Client: The target is a bacterial DUF4920 domain-containing protein: MSHNVSKICSLTTLVSLSALLSLSASGDTRYGDLVSSAETIRIGSLLNEPDRFVDKLVKIEGLVDDVCPMKGCWVDVLESQSRDVIRFKVQDDVVIFPVEAKGQQIIAEGFLRKYNMTKAQTIRRLHHLADEKGENFDEATVTGPTVFYQIEGIAAVVR

The starting design is an 89-residue minibinder: MKLIPYDPSNVIEFDFDFDYFLSLIQADDYKDKVSKYYTEEEAKLLMEIYDKSGGNQVAGIFADREGKEFLVIYDKKTKEYEFYEVIEE

Here is the predicted structure of the unmutated complex.
Amino acid sequence: MSHNVSKICSLTTLVSLSALLSLSASGDTRYGDLVSSAETIRIGSLLNEPDRFVDKLVKIEGLVDDVCPMKGCWVDVLESQSRDVIRFKVQDDVVIFPVEAKGQQIIAEGFLRKYNMTKAQTIRRLHHLADEKGENFDEATVTGPTVFYQIEGIAAVVR
Amino acid sequence: MKLIPYDPSNVIEFDFDFDYFLSLIQADDYKDKVSKYYTEEEAKLLMEIYDKSGGNQVAGIFADREGKEFLVIYDKKTKEYEFYEVIEE
């Protein structure tokens, strides 16, 4: 039985080089699953008639406006022309967005989720969002129950 | 109020608030935030959990996508989370 592995291993060195060639040098960073070939929807169009898309797979693009400072588990995606923003959130420890993603282009795909909140729940959420940005929040601007929408993310590419 | 165990398999709703929960449980101003942001009855429950544990247990109340509220208690020593449905008596 021959154990001369050195002659056979020279071919495995080429396999290692092939693995390096599979790493993109284009500046794209991929998160989660592969982004599908589905057509993108503008964030402004999505937010204009959001109930049509609830619990459906949507693909959006825009700029990373902000990144979760704690675990990197969400980004806010901005459509710069309309200034529409939607949060793209993943489960903890599944995807980690680096703070350096801020200002970069993103293609993001996930399920649109609808949240029905009482007045009290709305106030708590808006206080939290304002705290994230170091901003003041006036509770008197909330007059009743609200609805908000967020994407439960499965895939993203940051460029 | 009365606490019944909550099934954490619905963690999706918890995940959307998770950054706020982490900021709340680690805040030096926990009691101020609780008294300011929660109803009197909710704040009483959260304060009671905090005070009886000597500040070792911190909690918050969150909502799922359907608006159903659940309580999360974090224990600073065990680093474990407990989930409860809150029932009004």

How does it sit on the target?

Consultant: The prediction finds no reliable placement, so its contacts are unknown. All structures and binding effects here are computed, not measured.

Client: What about F18L+D19E+G54D, in the binder's first helix and a loop?

Consultant: Predicted affinity is lower than for the start. The variant removes a ring, lengthens an acid and replaces a flexible glycine, but these effects cannot be separated.

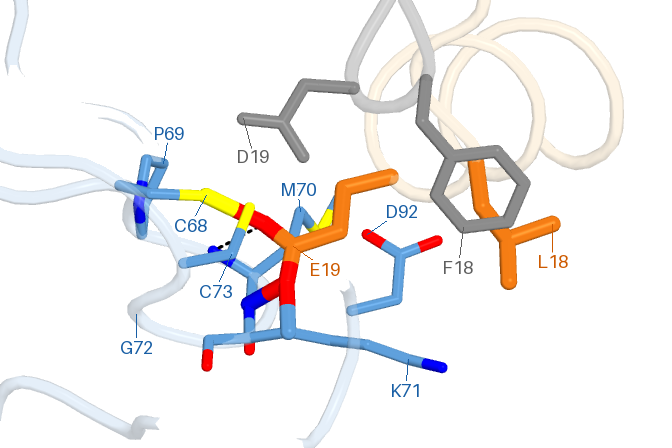
D19E and F18L, with old side chains gray, new ones orange, and target residues including Met70, Lys71 and Asp92 blue. In every panel, a dashed line is a polar contact in that particular model; the text follows the consensus of the predictions, so the two can differ.

Client: And R65M, in a binder loop?

Consultant: It comes out behind in the prediction, still without a settled placement. Methionine is long but neutral, so arginine's charge may matter.

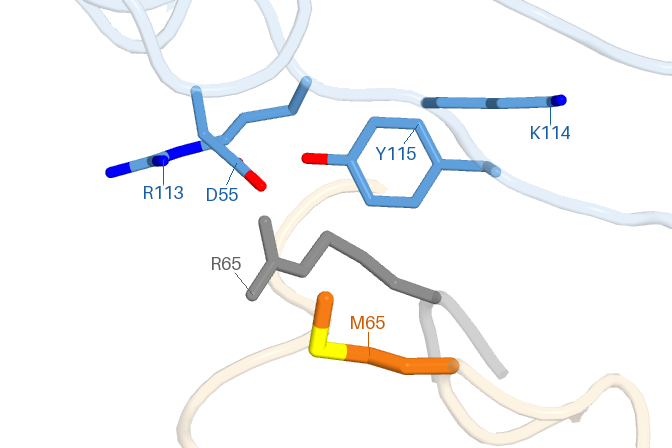
R65M with target Asp55, Arg113, Lys114 and Tyr115.

Client: How does D19E+Y20F+Y37H fare, across the first two helices?

Consultant: It is predicted to diminish binding. Two tyrosine hydroxyls go and an acid lengthens, but no dependable contacts explain the result.

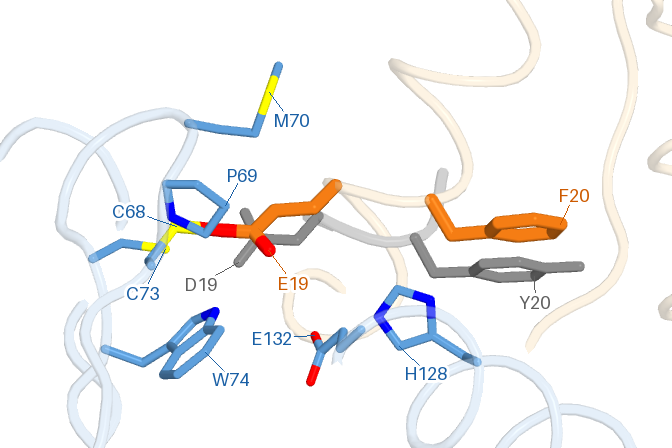
D19E and Y20F with target residues including Met70, Trp74 and His128.

Client: What does a bulky ring in the loop, R65W, do?

Consultant: Predicted affinity is lower, and placement stays uncertain. Aromatic bulk apparently cannot replace arginine.

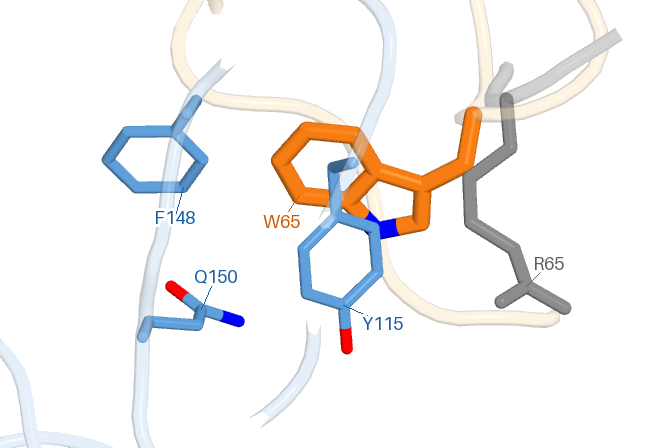
R65W with target Tyr115, Phe148 and Gln150, the old binder overlaid on the new pose.

Client: And E69T, which removes a charge from the third strand?

Consultant: Predicted binding is about unchanged, so the start remains the running best. In this unsettled complex, the glutamate seems to offer little over threonine.

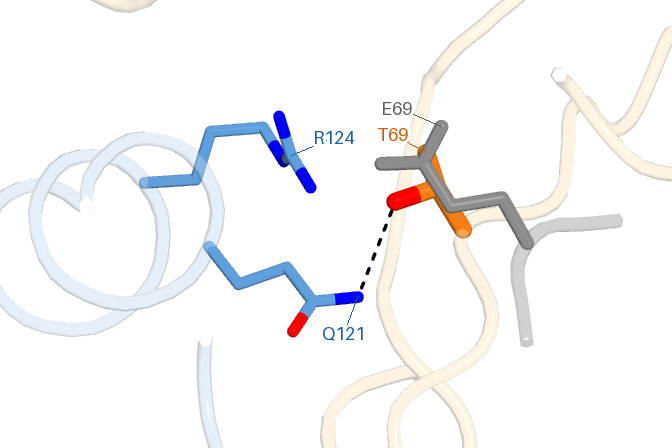
E69T with target Gln121 and Arg124.

Client: What about Q26Y+K33L+R65F, making two helices and the loop more hydrophobic?

Consultant: It falls behind in the prediction, with no clear placement. Losing binder Arg65 could contribute, as could either helix substitution.

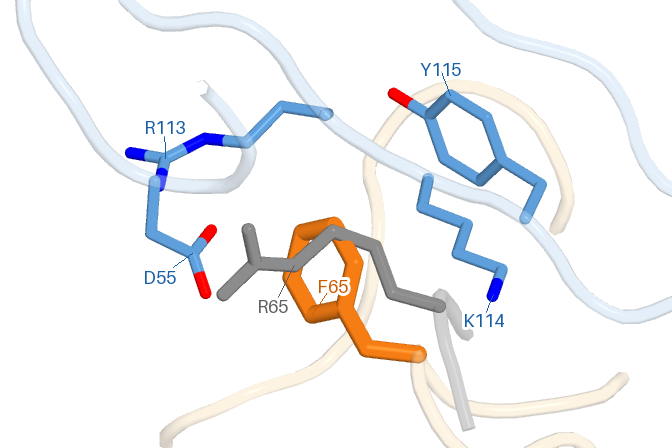
R65F with target Asp55, Arg113, Lys114 and Tyr115.

Client: K36E reverses a charge in the second helix. What follows?

Consultant: Predicted affinity is lower. A negative charge may be unwelcome there, though the pose is too uncertain to say why.

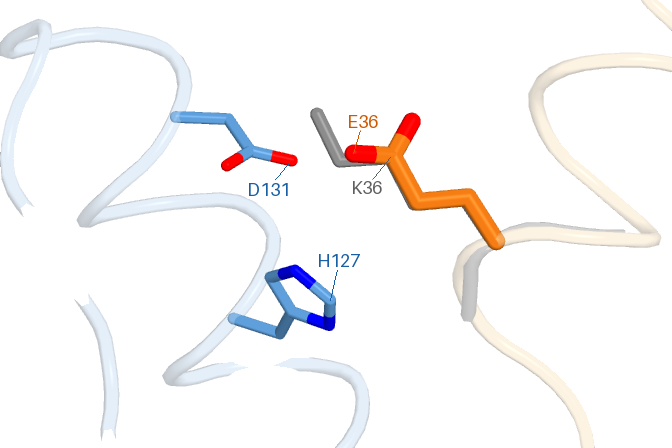
K36E with target His127 and Asp131, the old binder overlaid on the new pose.

Client: And D17Y, just before the first helix?

Consultant: Trading this small acid for a ring is predicted to diminish binding. No trustworthy contacts suggest a reason.

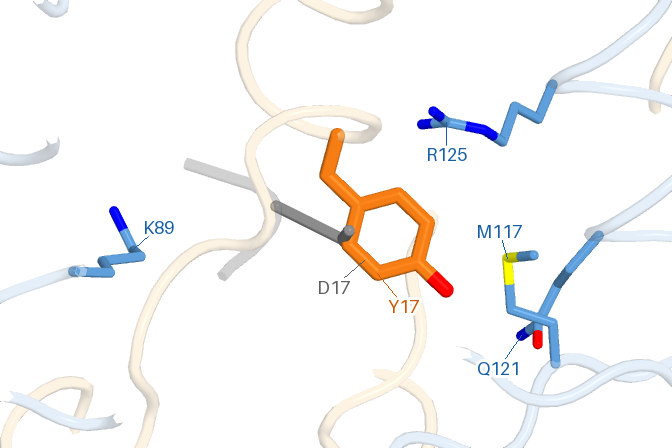
D17Y with target Lys89, Met117, Gln121 and Arg125.

Client: What if R65G removes that loop side chain altogether?

Consultant: It comes out behind the start in the prediction, again without a firm placement. Both large and small replacements lose, suggesting that arginine's chemistry matters more than its size.

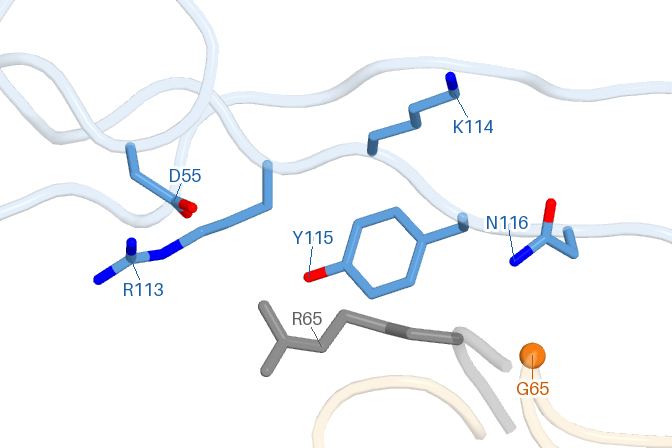
R65G with target residues including Asp55, Tyr115 and Asn116.

Client: How about F14S+L22Y+E69D, spanning a loop, the first helix and the third strand?

Consultant: Predicted affinity is far higher, and this variant becomes the running best, with a well-defined pose. Binder Ser14 hydrogen-bonds through its backbone to target Lys89, and binder Tyr22 rests against target Met70. Binder Asp69 hydrogen-bonds to target Gln121 and forms a salt bridge with target Arg124. The shorter acid may fit that polar pair well, but no substitution can be credited alone.

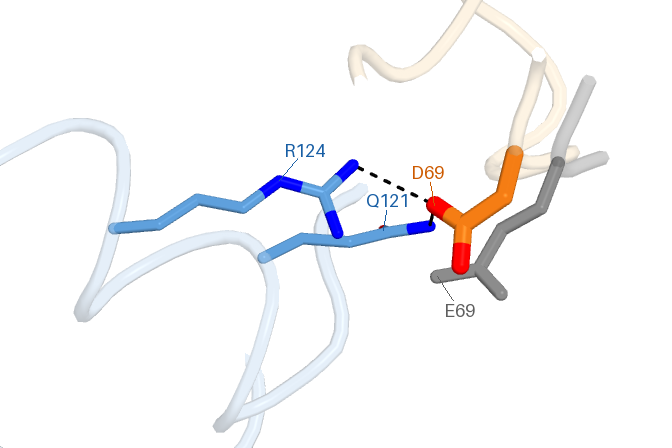
E69D with target Gln121 and Arg124.

Client: Building on that, what about I61D+R65G+G67Q?

Consultant: Binder Ile61 lies against target Arg124 and bonds to it through the backbone, while binder Gly67's backbone bonds to target Gln121. Binder Arg65 pairs with target Asp55, lies along Arg113 and Tyr115, and bonds to Lys114's backbone. The variant comes out far behind in the prediction, and the defined pose is lost, probably because several neighboring anchors change together.

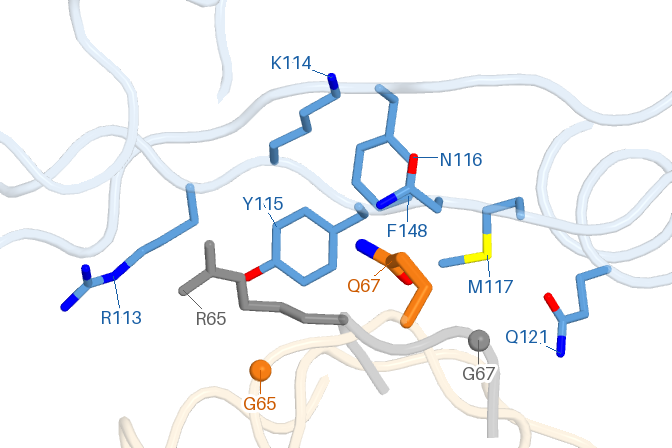
R65G and G67Q with target residues including Tyr115, Asn116 and Gln121, the variant overlaid on the earlier pose.

Client: And S14L+D15I+A63G?

Consultant: Binder Ser14 has its backbone bond to target Lys89. Binder Asp15 touches target Met117 and Phe148, and binder Ala63 touches target Met117 and Gln121. The combination is predicted to diminish binding. Leu14 only grazes target Tyr115, Ile15 holds no lasting contact, and Gly63 just brushes target Gln121. Thinner packing around target Met117 may outweigh a new salt bridge between binder Lys36 and target Asp131.

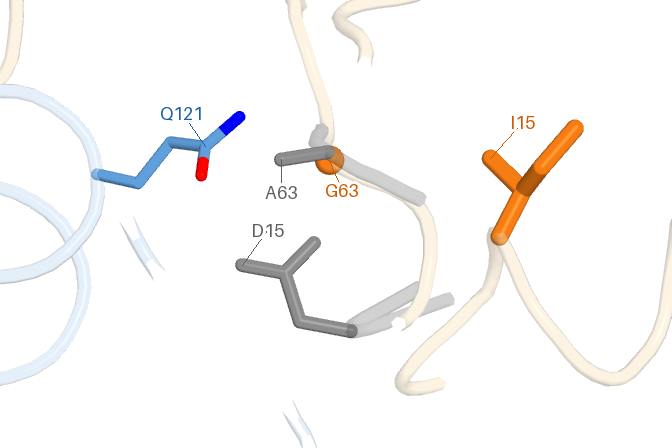
D15I and A63G with target Gln121, the old binder overlaid on the new pose.

Client: What happens with S14Y+D19L+D64H?

Consultant: Besides Ser14's backbone bond, this involves binder Asp19, which nestles against target Cys68, Pro69 and Met70 and bonds to the backbones of Met70 and Lys71. Binder Asp64 skims target Tyr115 and Met117. Predicted affinity is lower. The pose shifts: Tyr14 meets target Tyr115 and Glu152, Leu19 touches target Arg87, and His64 grazes target Asn116. Leucine's side chain cannot hydrogen-bond, which may be part of the cost.

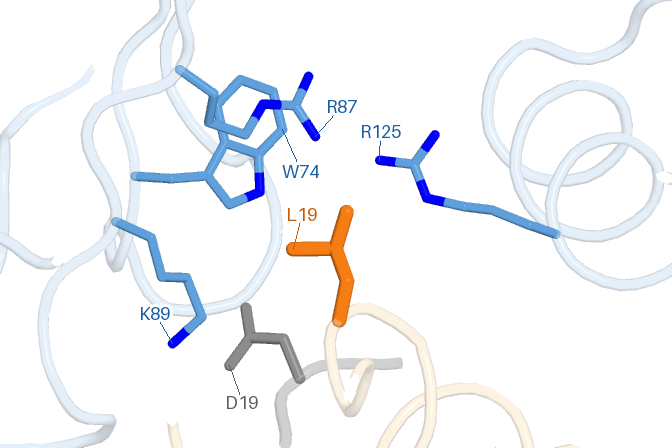
D19L with target Trp74, Arg87, Lys89 and Arg125, the old binder overlaid on the new pose.

Client: And F62V, in the second strand?

Consultant: Binder Phe62 hydrogen-bonds through its backbone to target Arg124. The substitution is predicted to boost binding and joins the running best. Val62 hardly reaches Arg124, but the binder shifts. Its Ser14 gains hydrogen bonds to target Tyr115 and Glu152, while its Glu13 loses a salt bridge to target Arg113 and escapes the like charge of Glu152. Valine suits strands, and the benefit probably comes indirectly from this reseating.

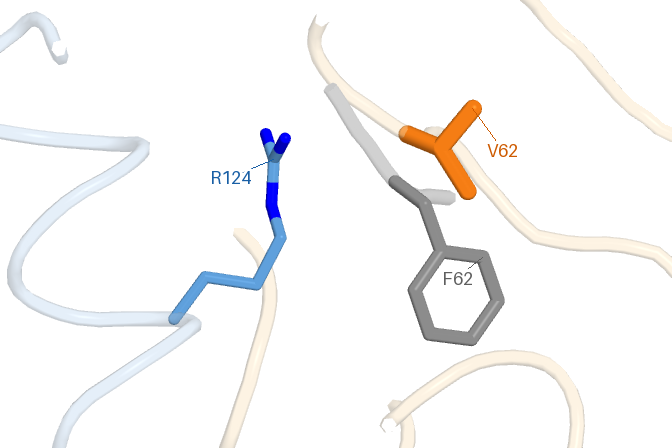
F62V with target Arg124.

Client: What does R65Y do in that setting?

Consultant: Binder Arg65 still pairs with target Asp55 and contacts the target from Arg113 through Asn116. With tyrosine, predicted affinity is far lower. Tyr65 keeps the packing against target Tyr115 and a backbone bond to Asn116, but loses the salt bridge and the bond to Lys114. Arginine's charged, hydrogen-donating tip is likely what every replacement here lacks.

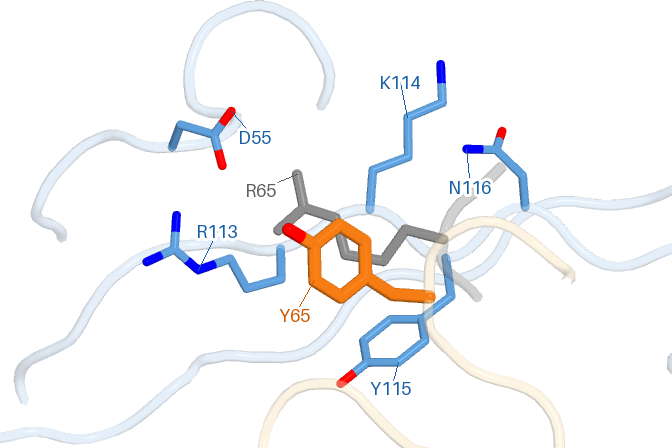
R65Y with target Asp55, Arg113, Lys114, Tyr115 and Asn116.

Client: Which design is best overall?

Consultant: The one carrying F14S+L22Y+F62V+E69D, far ahead of the start in the prediction and with a confidently modelled interface: MKLIPYDPSNVIESDFDFDYFYSLIQADDYKDKVSKYYTEEEAKLLMEIYDKSGGNQVAGIVADREGKDFLVIYDKKTKEYEFYEVIEE

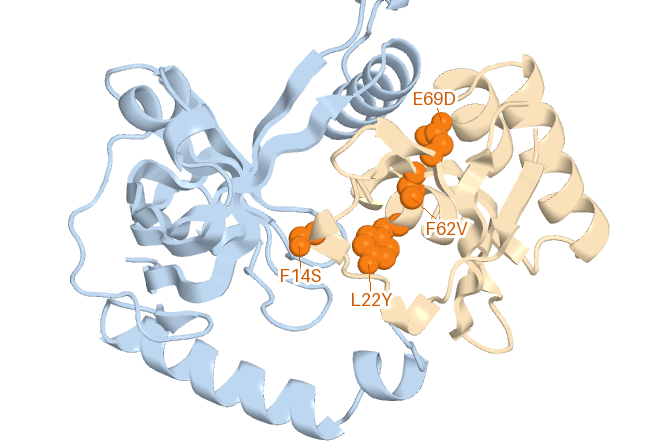
The final complex, with the target pale blue, the binder pale orange and side chains that differ from the start as orange spheres.

Client: What does this target want from a binder?

Consultant: Most clearly, the predictions favor arginine at binder position 65, reaching target Asp55 while the neighboring backbone pairs with target Asn116. They also prefer valine to phenylalanine at 62, and favor Ser14, Tyr22 and Asp69 as a group.

The modelled interface relies on matched charges: binder Glu13 and Asp19 meet target Lys89, Asp19 also meets target Arg87, binder Glu42 and Asp69 meet target Arg124, and binder Lys33 and Lys36 meet target Asp131. For packing, binder Tyr20, Tyr37, Tyr38 and Ile61 cover the target helix bearing Arg124, His127 and His128, while the small binder Ala63 fits against target Met117. Most of these roles are not tested singly.

The predictions argue against replacing binder Arg65, making position 36 acidic or putting tyrosine at 17. Less certainly, since they come in combinations, hydrophobic replacements for the acids at 15 and 19 are also disfavored.